# Shaping a minibinder for Lsm2

The starting design is a 63-residue minibinder with strands and a helix, and the modelling finds no dependable way to seat it on its target, the LSM complex subunit Lsm2 of Schizosaccharomyces pombe. All structures and outcomes here come from computation rather than measurement.

Target sequence: MLFYSFFKTLIDTEVTVELKNDMSIRGILKSVDQFLNVKLENISVVDASKYPHMAAVKDLFIRGSVVRYVHMSSAYVDTILLADACRRDLANNKRQ

Starting binder: MSEFSIEYEYVPRPDGRKARLRLRYLKRNGTVVRIEVEGDEKDADKIMAAFIELFAKAAEEDR

The two are predicted to dock like this:
Amino acid sequence: MLFYSFFKTLIDTEVTVELKNDMSIRGILKSVDQFLNVKLENISVVDASKYPHMAAVKDLFIRGSVVRYVHMSSAYVDTILLADACRRDLANNKRQ
Amino acid sequence: MSEFSIEYEYVPRPDGRKARLRLRYLKRNGTVVRIEVEGDEKDADKIMAAFIELFAKAAEEDR
Repeated sequence: MLFYSFFKTLIDTEVTVELKNDMSIRGILKSVDQFLNVKLENISVVDASKYPHMAAVKDLFIRGSVVRYVHMSSAYVDTILLADACRRDLANNKRQ
Repeated sequence: MSEFSIEYEYVPRPDGRKARLRLRYLKRNGTVVRIEVEGDEKDADKIMAAFIELFAKAAEEDR
């Protein structure tokens, strides 16, 4: 839950997703789900000449299970929203 | 049992030294979440503190 909440704060920001097969894909994060599957738009592949079959791809859905790293600039990390997400998690635990 | 680590280092860049944080969280089910943040050194302490809080809360949920 908390990691899903964090990645939701990055929606509409640029990230670079490094896959376990060593391909890195830069794009705008448009959606994330509870399994950390992500959708990127306006993508570009790092070292695109190595992956010519990706040249026509503009939008991509990536399974969380194939992601190695999510790379982001500190400019997009909102520490106020992170702290707020942690406080909201206490409310979600009230079912006990 | 979930585990996490944060690696902090300085990286030389043309416009000055930057801070790089490499964050790793191992979920109880064996899934690993890995995040890398790079930016101005002045932002690094706040970002690290926020992620430490996030990881501590995630570990409580994972327990």

Each variant is made from the best design so far, called the reference, and compared with it. Residues belong to the binder unless marked as the target's.

## R63Q

R63 ends the chain in a loop and has no reliable contacts. Does the R63Q variant show enhanced predicted affinity over the start?

Yes, slightly enhanced, and Q63 is carried forward. A positive charge is gone, but the binder's placement remains uncertain, so no contact explains the gain.

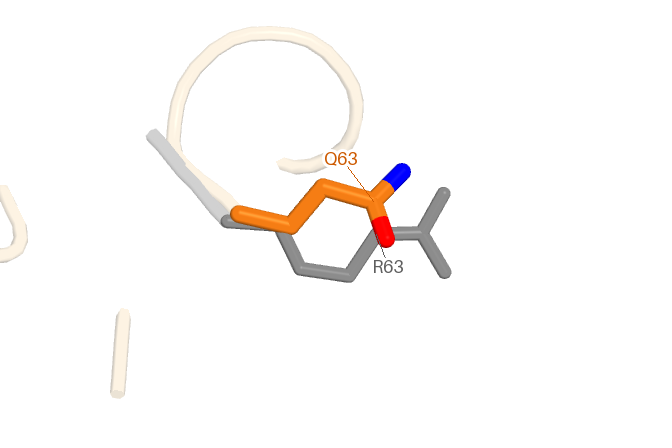
R63Q, with no target residue near enough to draw; close-ups show old side chains in gray, new ones in orange and target residues in blue. Dashes in these pictures mark polar contacts in a single prediction; the text follows the consensus of the predictions, so the two can differ.

## G39A+L54F

G39 lies in the third strand and L54 in the helix, neither with an established partner. Is G39A+L54F a gain or a loss for predicted binding?

Seemingly neither, and the reference stays. The added methyl group and aromatic ring leave the binder without a settled position.

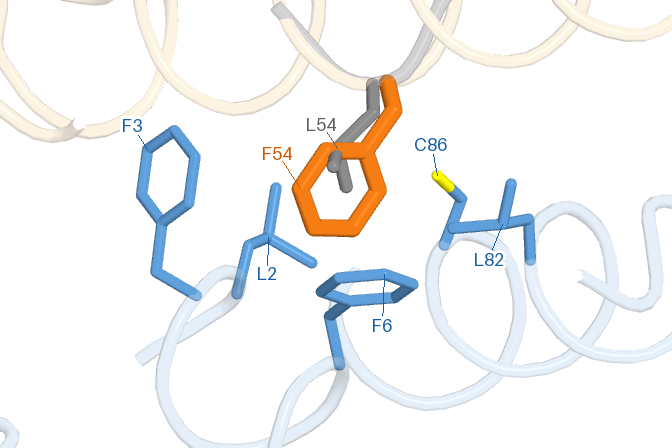
L54F beside target L2, F3, F6, L82 and C86.

## E38N+G39S+K46Y+A50Y

Two third-strand and two helix residues change, all without dependable contacts. Is the target expected to be bound less tightly after E38N+G39S+K46Y+A50Y?

Yes, less tightly, so the set is dropped. The strand gains neutral polar groups and the helix two bulky rings, but the docking is too uncertain to show a cause.

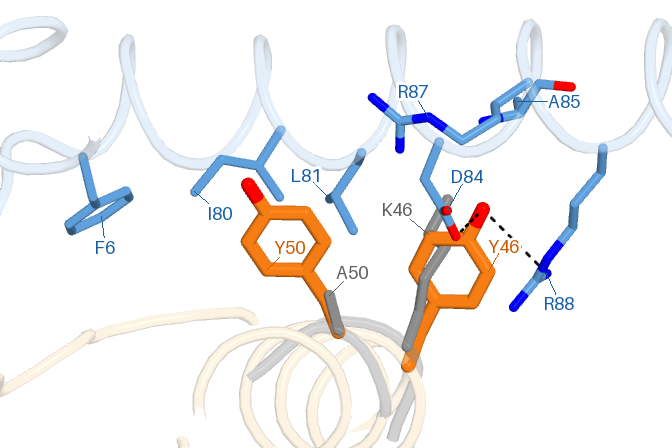
K46Y+A50Y, with the old binder overlaid on the new pose, near target F6, I80, L81, D84 and R88.

## R22W+K27M+A50I+K57M

R22 and K27 sit in the second strand and A50 and K57 in the helix, their partners unknown. Does R22W+K27M+A50I+K57M give better predicted affinity than the reference has?

No, poorer. Adding hydrophobic side chains at the cost of three positive charges yields no trustworthy interface.

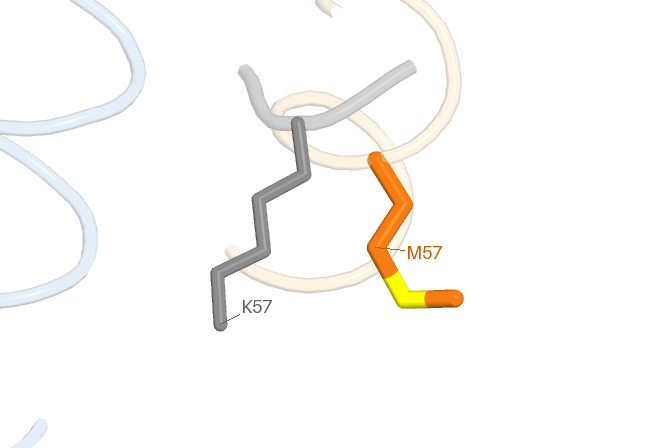
K57M, with the old binder overlaid on the new pose and no target residue near enough to draw.

## A58L

A58 is a small helix residue with no assignable contact. Does the A58L variant show enhanced predicted affinity?

No, comparable, and alanine stays. A larger hydrophobic group here is not enough to settle the binder.

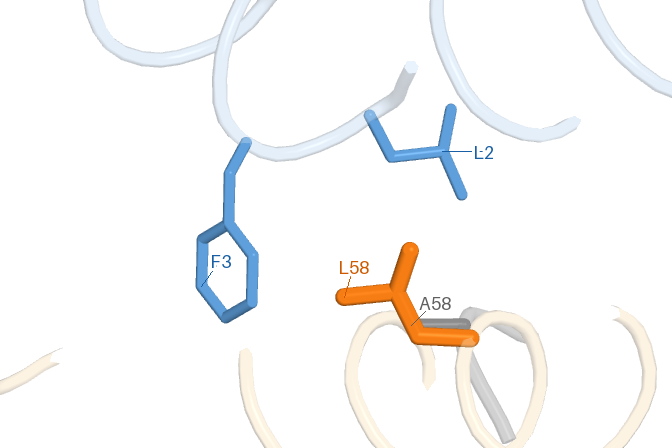
A58L beside target L2 and F3.

## E61D

E61 lies late in the helix, also without a reliable partner. Would you call E61D a gain or a loss for predicted binding?

Seemingly a slight loss. Placement remains unclear, though aspartate's weaker preference for helices may contribute.

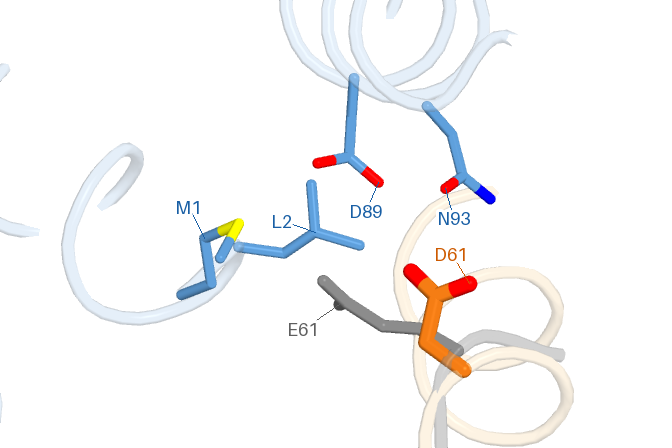
E61D beside target M1, L2, D89 and N93.

## R20V+K27R+G39A+K57A

Strand residues R20, K27 and G39 and helix residue K57 have no defined contacts. Is the target expected to be bound less tightly after R20V+K27R+G39A+K57A?

No, about equally tightly, and the reference stands. With two fewer positive charges, the binder still lacks a convincing seat.

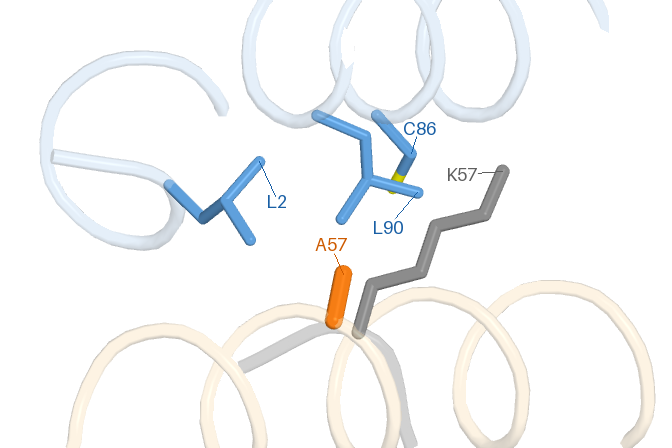
K57A beside target L2, C86 and L90.

## V37L+F51A+L54M+A58F

V37 is in the third strand and F51, L54 and A58 are in the helix, with contacts unresolved. Does V37L+F51A+L54M+A58F give better predicted affinity?

No, poorer. Redistributing hydrophobic bulk might disturb the fit between helix and strands, but there is no dependable complex to explain the result.

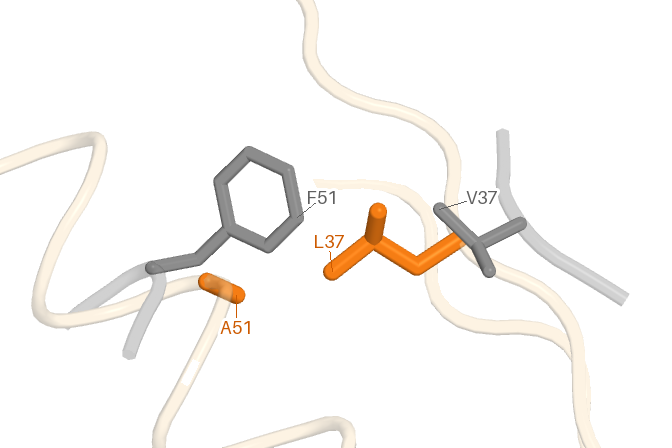
V37L+F51A, with the old binder overlaid on the new pose and no target residue within drawing range.

## R20I+E38L+A50V+F55L

Neither R20 and E38 in the strands nor A50 and F55 in the helix have known partners. Does R20I+E38L+A50V+F55L show enhanced predicted affinity?

No, diminished, so the reference still carries only R63Q. These aliphatic side chains leave the docking uncertain and the loss unexplained.

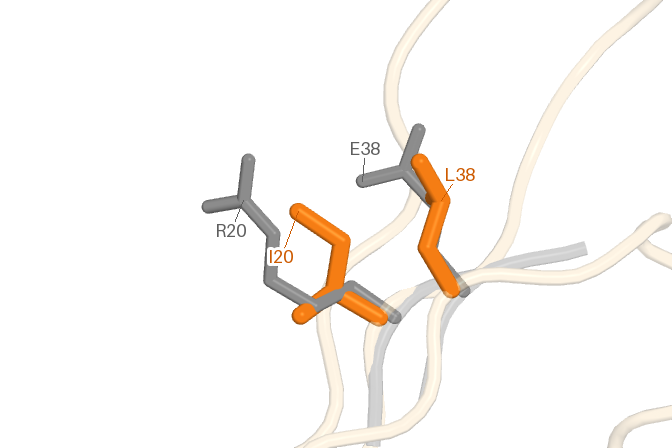
E38L+R20I, with the old binder overlaid on the new pose and no target residue close enough to show.

## E36A+K46R+E53L+L54F

E36 in the third strand and K46, E53 and L54 in the helix lack reliable contacts. Is E36A+K46R+E53L+L54F a gain or a loss for predicted binding?

Seemingly a large gain, and all four substitutions enter the reference. The binder now has a defined position. A36 rests against target Y69 and H71, and its backbone hydrogen-bonds to that of target V70 and M72, pairing strand with strand. F54 nestles among target L2, F3, F6 and L82, while R46 grazes target T79 and L53 grazes target C86.

That hydrophobic cluster suits an aromatic ring, and removing two glutamates may make the surface easier to bury. Yet L54F brings no gain when paired with G39A, so the credit belongs to the combination.

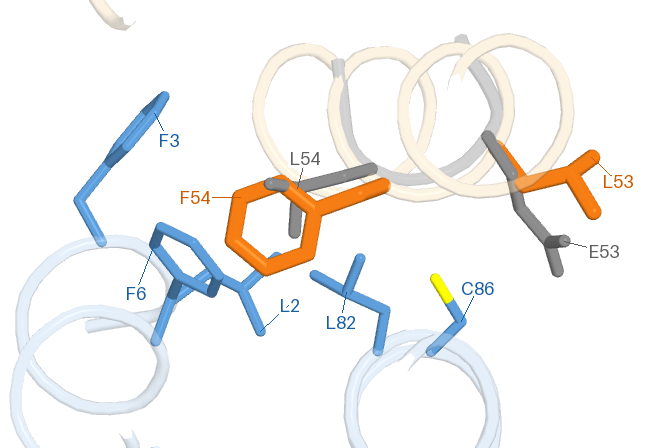
L54F+E53L beside target L2, F3, F6, L82 and C86.

## R34Y+R46Y

Third-strand R34 lies against target R68 and Y69 and pairs backbones with target V70; helix R46 just reaches target T79. Is the target expected to be bound less tightly after R34Y+R46Y?

Yes, less tightly, and both arginines stay. Y34 keeps the same partners and Y46 presses more fully on target T79, but I47 loses target V77. The ring at 46 may displace its neighbor, although neither substitution is tested alone.

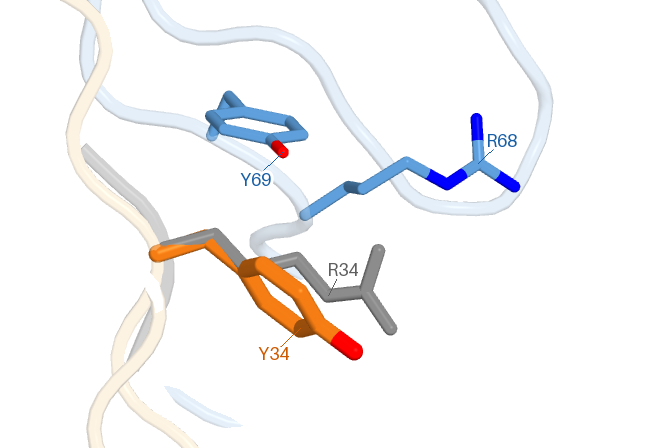
R34Y beside target R68 and Y69.

## A36M

A36 touches target Y69 and H71 and pairs backbones with target V70 and M72. Does A36M give better predicted affinity than the reference has?

Yes, slightly better, and M36 is kept. It retains these contacts, and F54 gains target C86. The longer, flexible side chain probably covers the target's two rings more fully without disturbing the strand pairing.

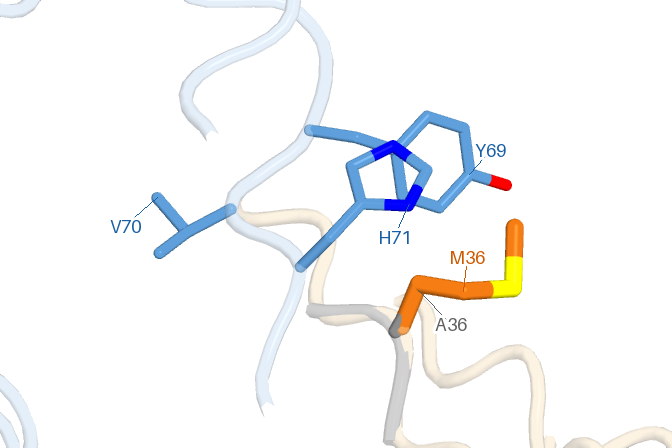
A36M beside target Y69, V70 and H71.

## K57I+E61K

On the helix, K57 meets target L2, C86 and L90, while E61 touches target L2 and sits near the like-charged target D89. Does K57I+E61K show enhanced predicted affinity?

No, diminished, and the pair is dropped. K61 forms a salt bridge with target D89 and contacts target L90 and K94, and D43 gains a hydrogen bond to target S74. However, I57 keeps only target C86, both positions lose target L2, and F51 loses target V77. The lost hydrophobic contacts may outweigh the new polar ones.

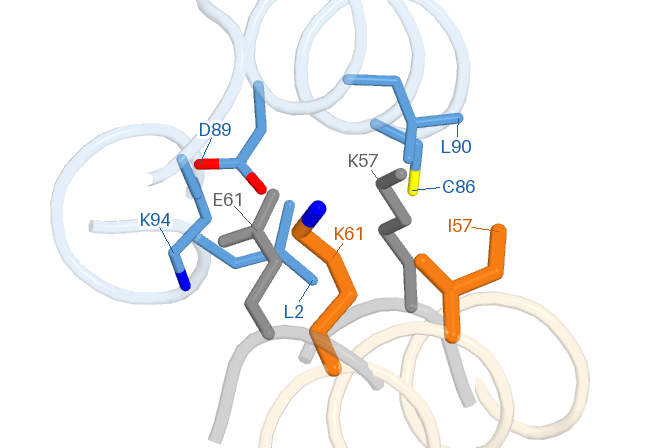
E61K+K57I beside target L2, C86, D89, L90 and K94.

## I35L+D40L+A50N+A58I

In the third strand, I35 fits against target F6, F7 and M72, and D40 brushes target S74. In the helix, A50 meets target T79 and A58 meets target F3. Is I35L+D40L+A50N+A58I a gain or a loss for predicted binding?

Seemingly a large loss, and the binder can no longer be placed reliably. Leucine may fit the strand less well than isoleucine, and larger residues may crowd the alanine sites, but these effects cannot be separated.

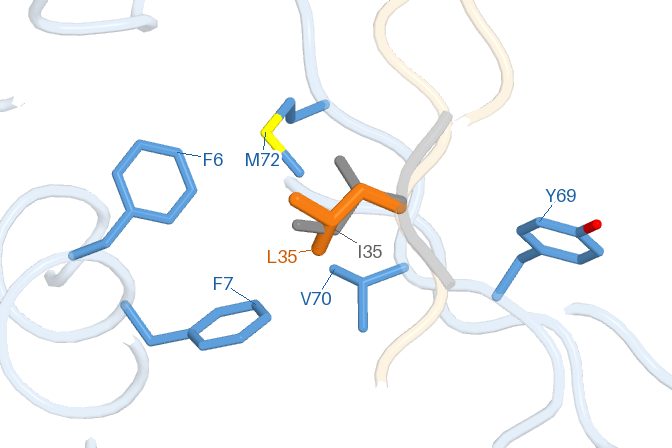
I35L beside target F6, F7, Y69, V70 and M72.

## Y25F+R34F+I47T+A58W

Second-strand Y25 and helix A58 both touch target F3. R34 lines target R68 and Y69, and helix I47 meets target S74 and V77. Is the target expected to be bound less tightly after Y25F+R34F+I47T+A58W?

Yes, far less tightly, and the defined docking disappears. Threonine offers less hydrophobic surface and tryptophan may be too large beside target F3, though no single cause is isolated.

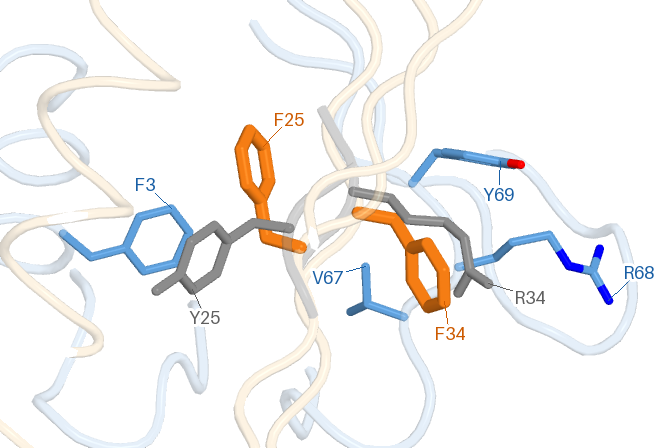
R34F+Y25F beside target F3, V67, R68 and Y69.

## V33I+K57A

Third-strand V33 contacts target F3, F7 and L36, and K57 lies along target L2, C86 and L90. Does V33I+K57A give better predicted affinity?

Yes, better, and both join the reference. I33 keeps target F3 and L36, A57 sits against target A85 and C86, and F54 shifts from target C86 to A85. Alanine may let the two helices sit closer once the binder is docked. K57A also appears in a neutral variant of the undocked binder, however, and I33 could account for the gain.

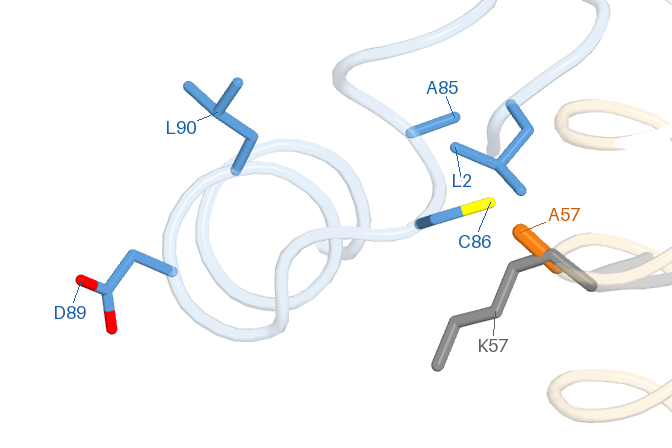
K57A beside target L2, A85, C86, D89 and L90.

## D40P

D40, in the third strand, makes only glancing contact with target S74. Does the D40P variant show enhanced predicted affinity?

No, comparable, and aspartate stays. P40 is equally peripheral. R22 gains a hydrogen bond to target Y69 and A58 gains target F3, while F54 loses target A85, small shifts that may cancel.

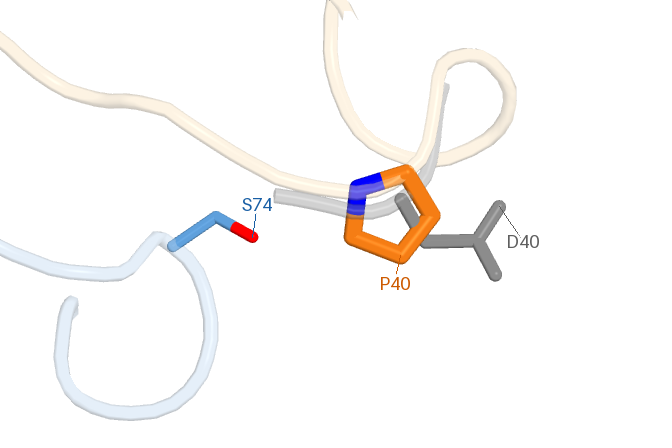
D40P beside target S74.

## What Lsm2 wants from a binder

The best design carries V33I+E36M+K46R+E53L+L54F+K57A+R63Q. It is predicted to bind far better than the start, with moderate confidence in its interface.

Final binder: MSEFSIEYEYVPRPDGRKARLRLRYLKRNGTVIRIMVEGDEKDADRIMAAFILFFAAAAEEDQ

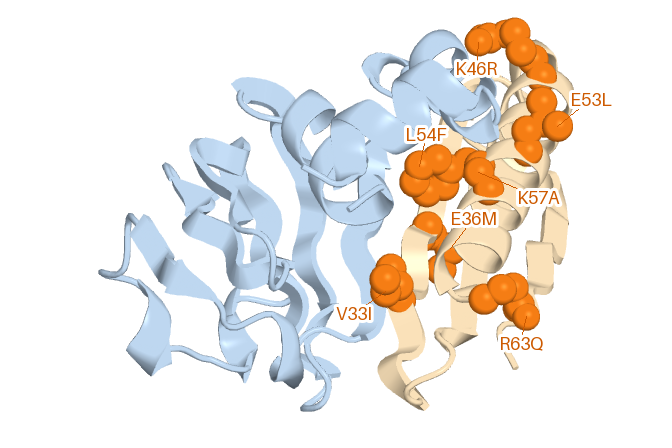
The final complex, with the target in pale blue, the binder in pale orange and side chains that differ from the start as orange spheres.

The predictions favor a strand that pairs with the target's own, joining the backbones of R34, M36 and E38 to target V70, M72 and S74. Hydrophobic side chains support it: I33 on target F3 and L36, I35 on target F6, F7 and M72, and V37 on target M72 and V77. At position 36, methionine is slightly preferred to alanine over target Y69 and H71.

They also favor aromatic cover for the target's hydrophobic patch, with F51 and F54 sharing target F6 and L82, and Y25, F54 and F55 around target F3. Along the helix, R46 hydrogen-bonds to target T79, I47 and L53 add nonpolar contacts, and small alanines at 50 and 57 lie against the target's helix.

They disfavor tyrosines at 34 and 46 together, a salt bridge gained at the expense of hydrophobic contacts, and, most strongly, sets that put a polar residue at 47 or 50 and bulk at 58. These warnings come from combined substitutions, so none convicts a single residue.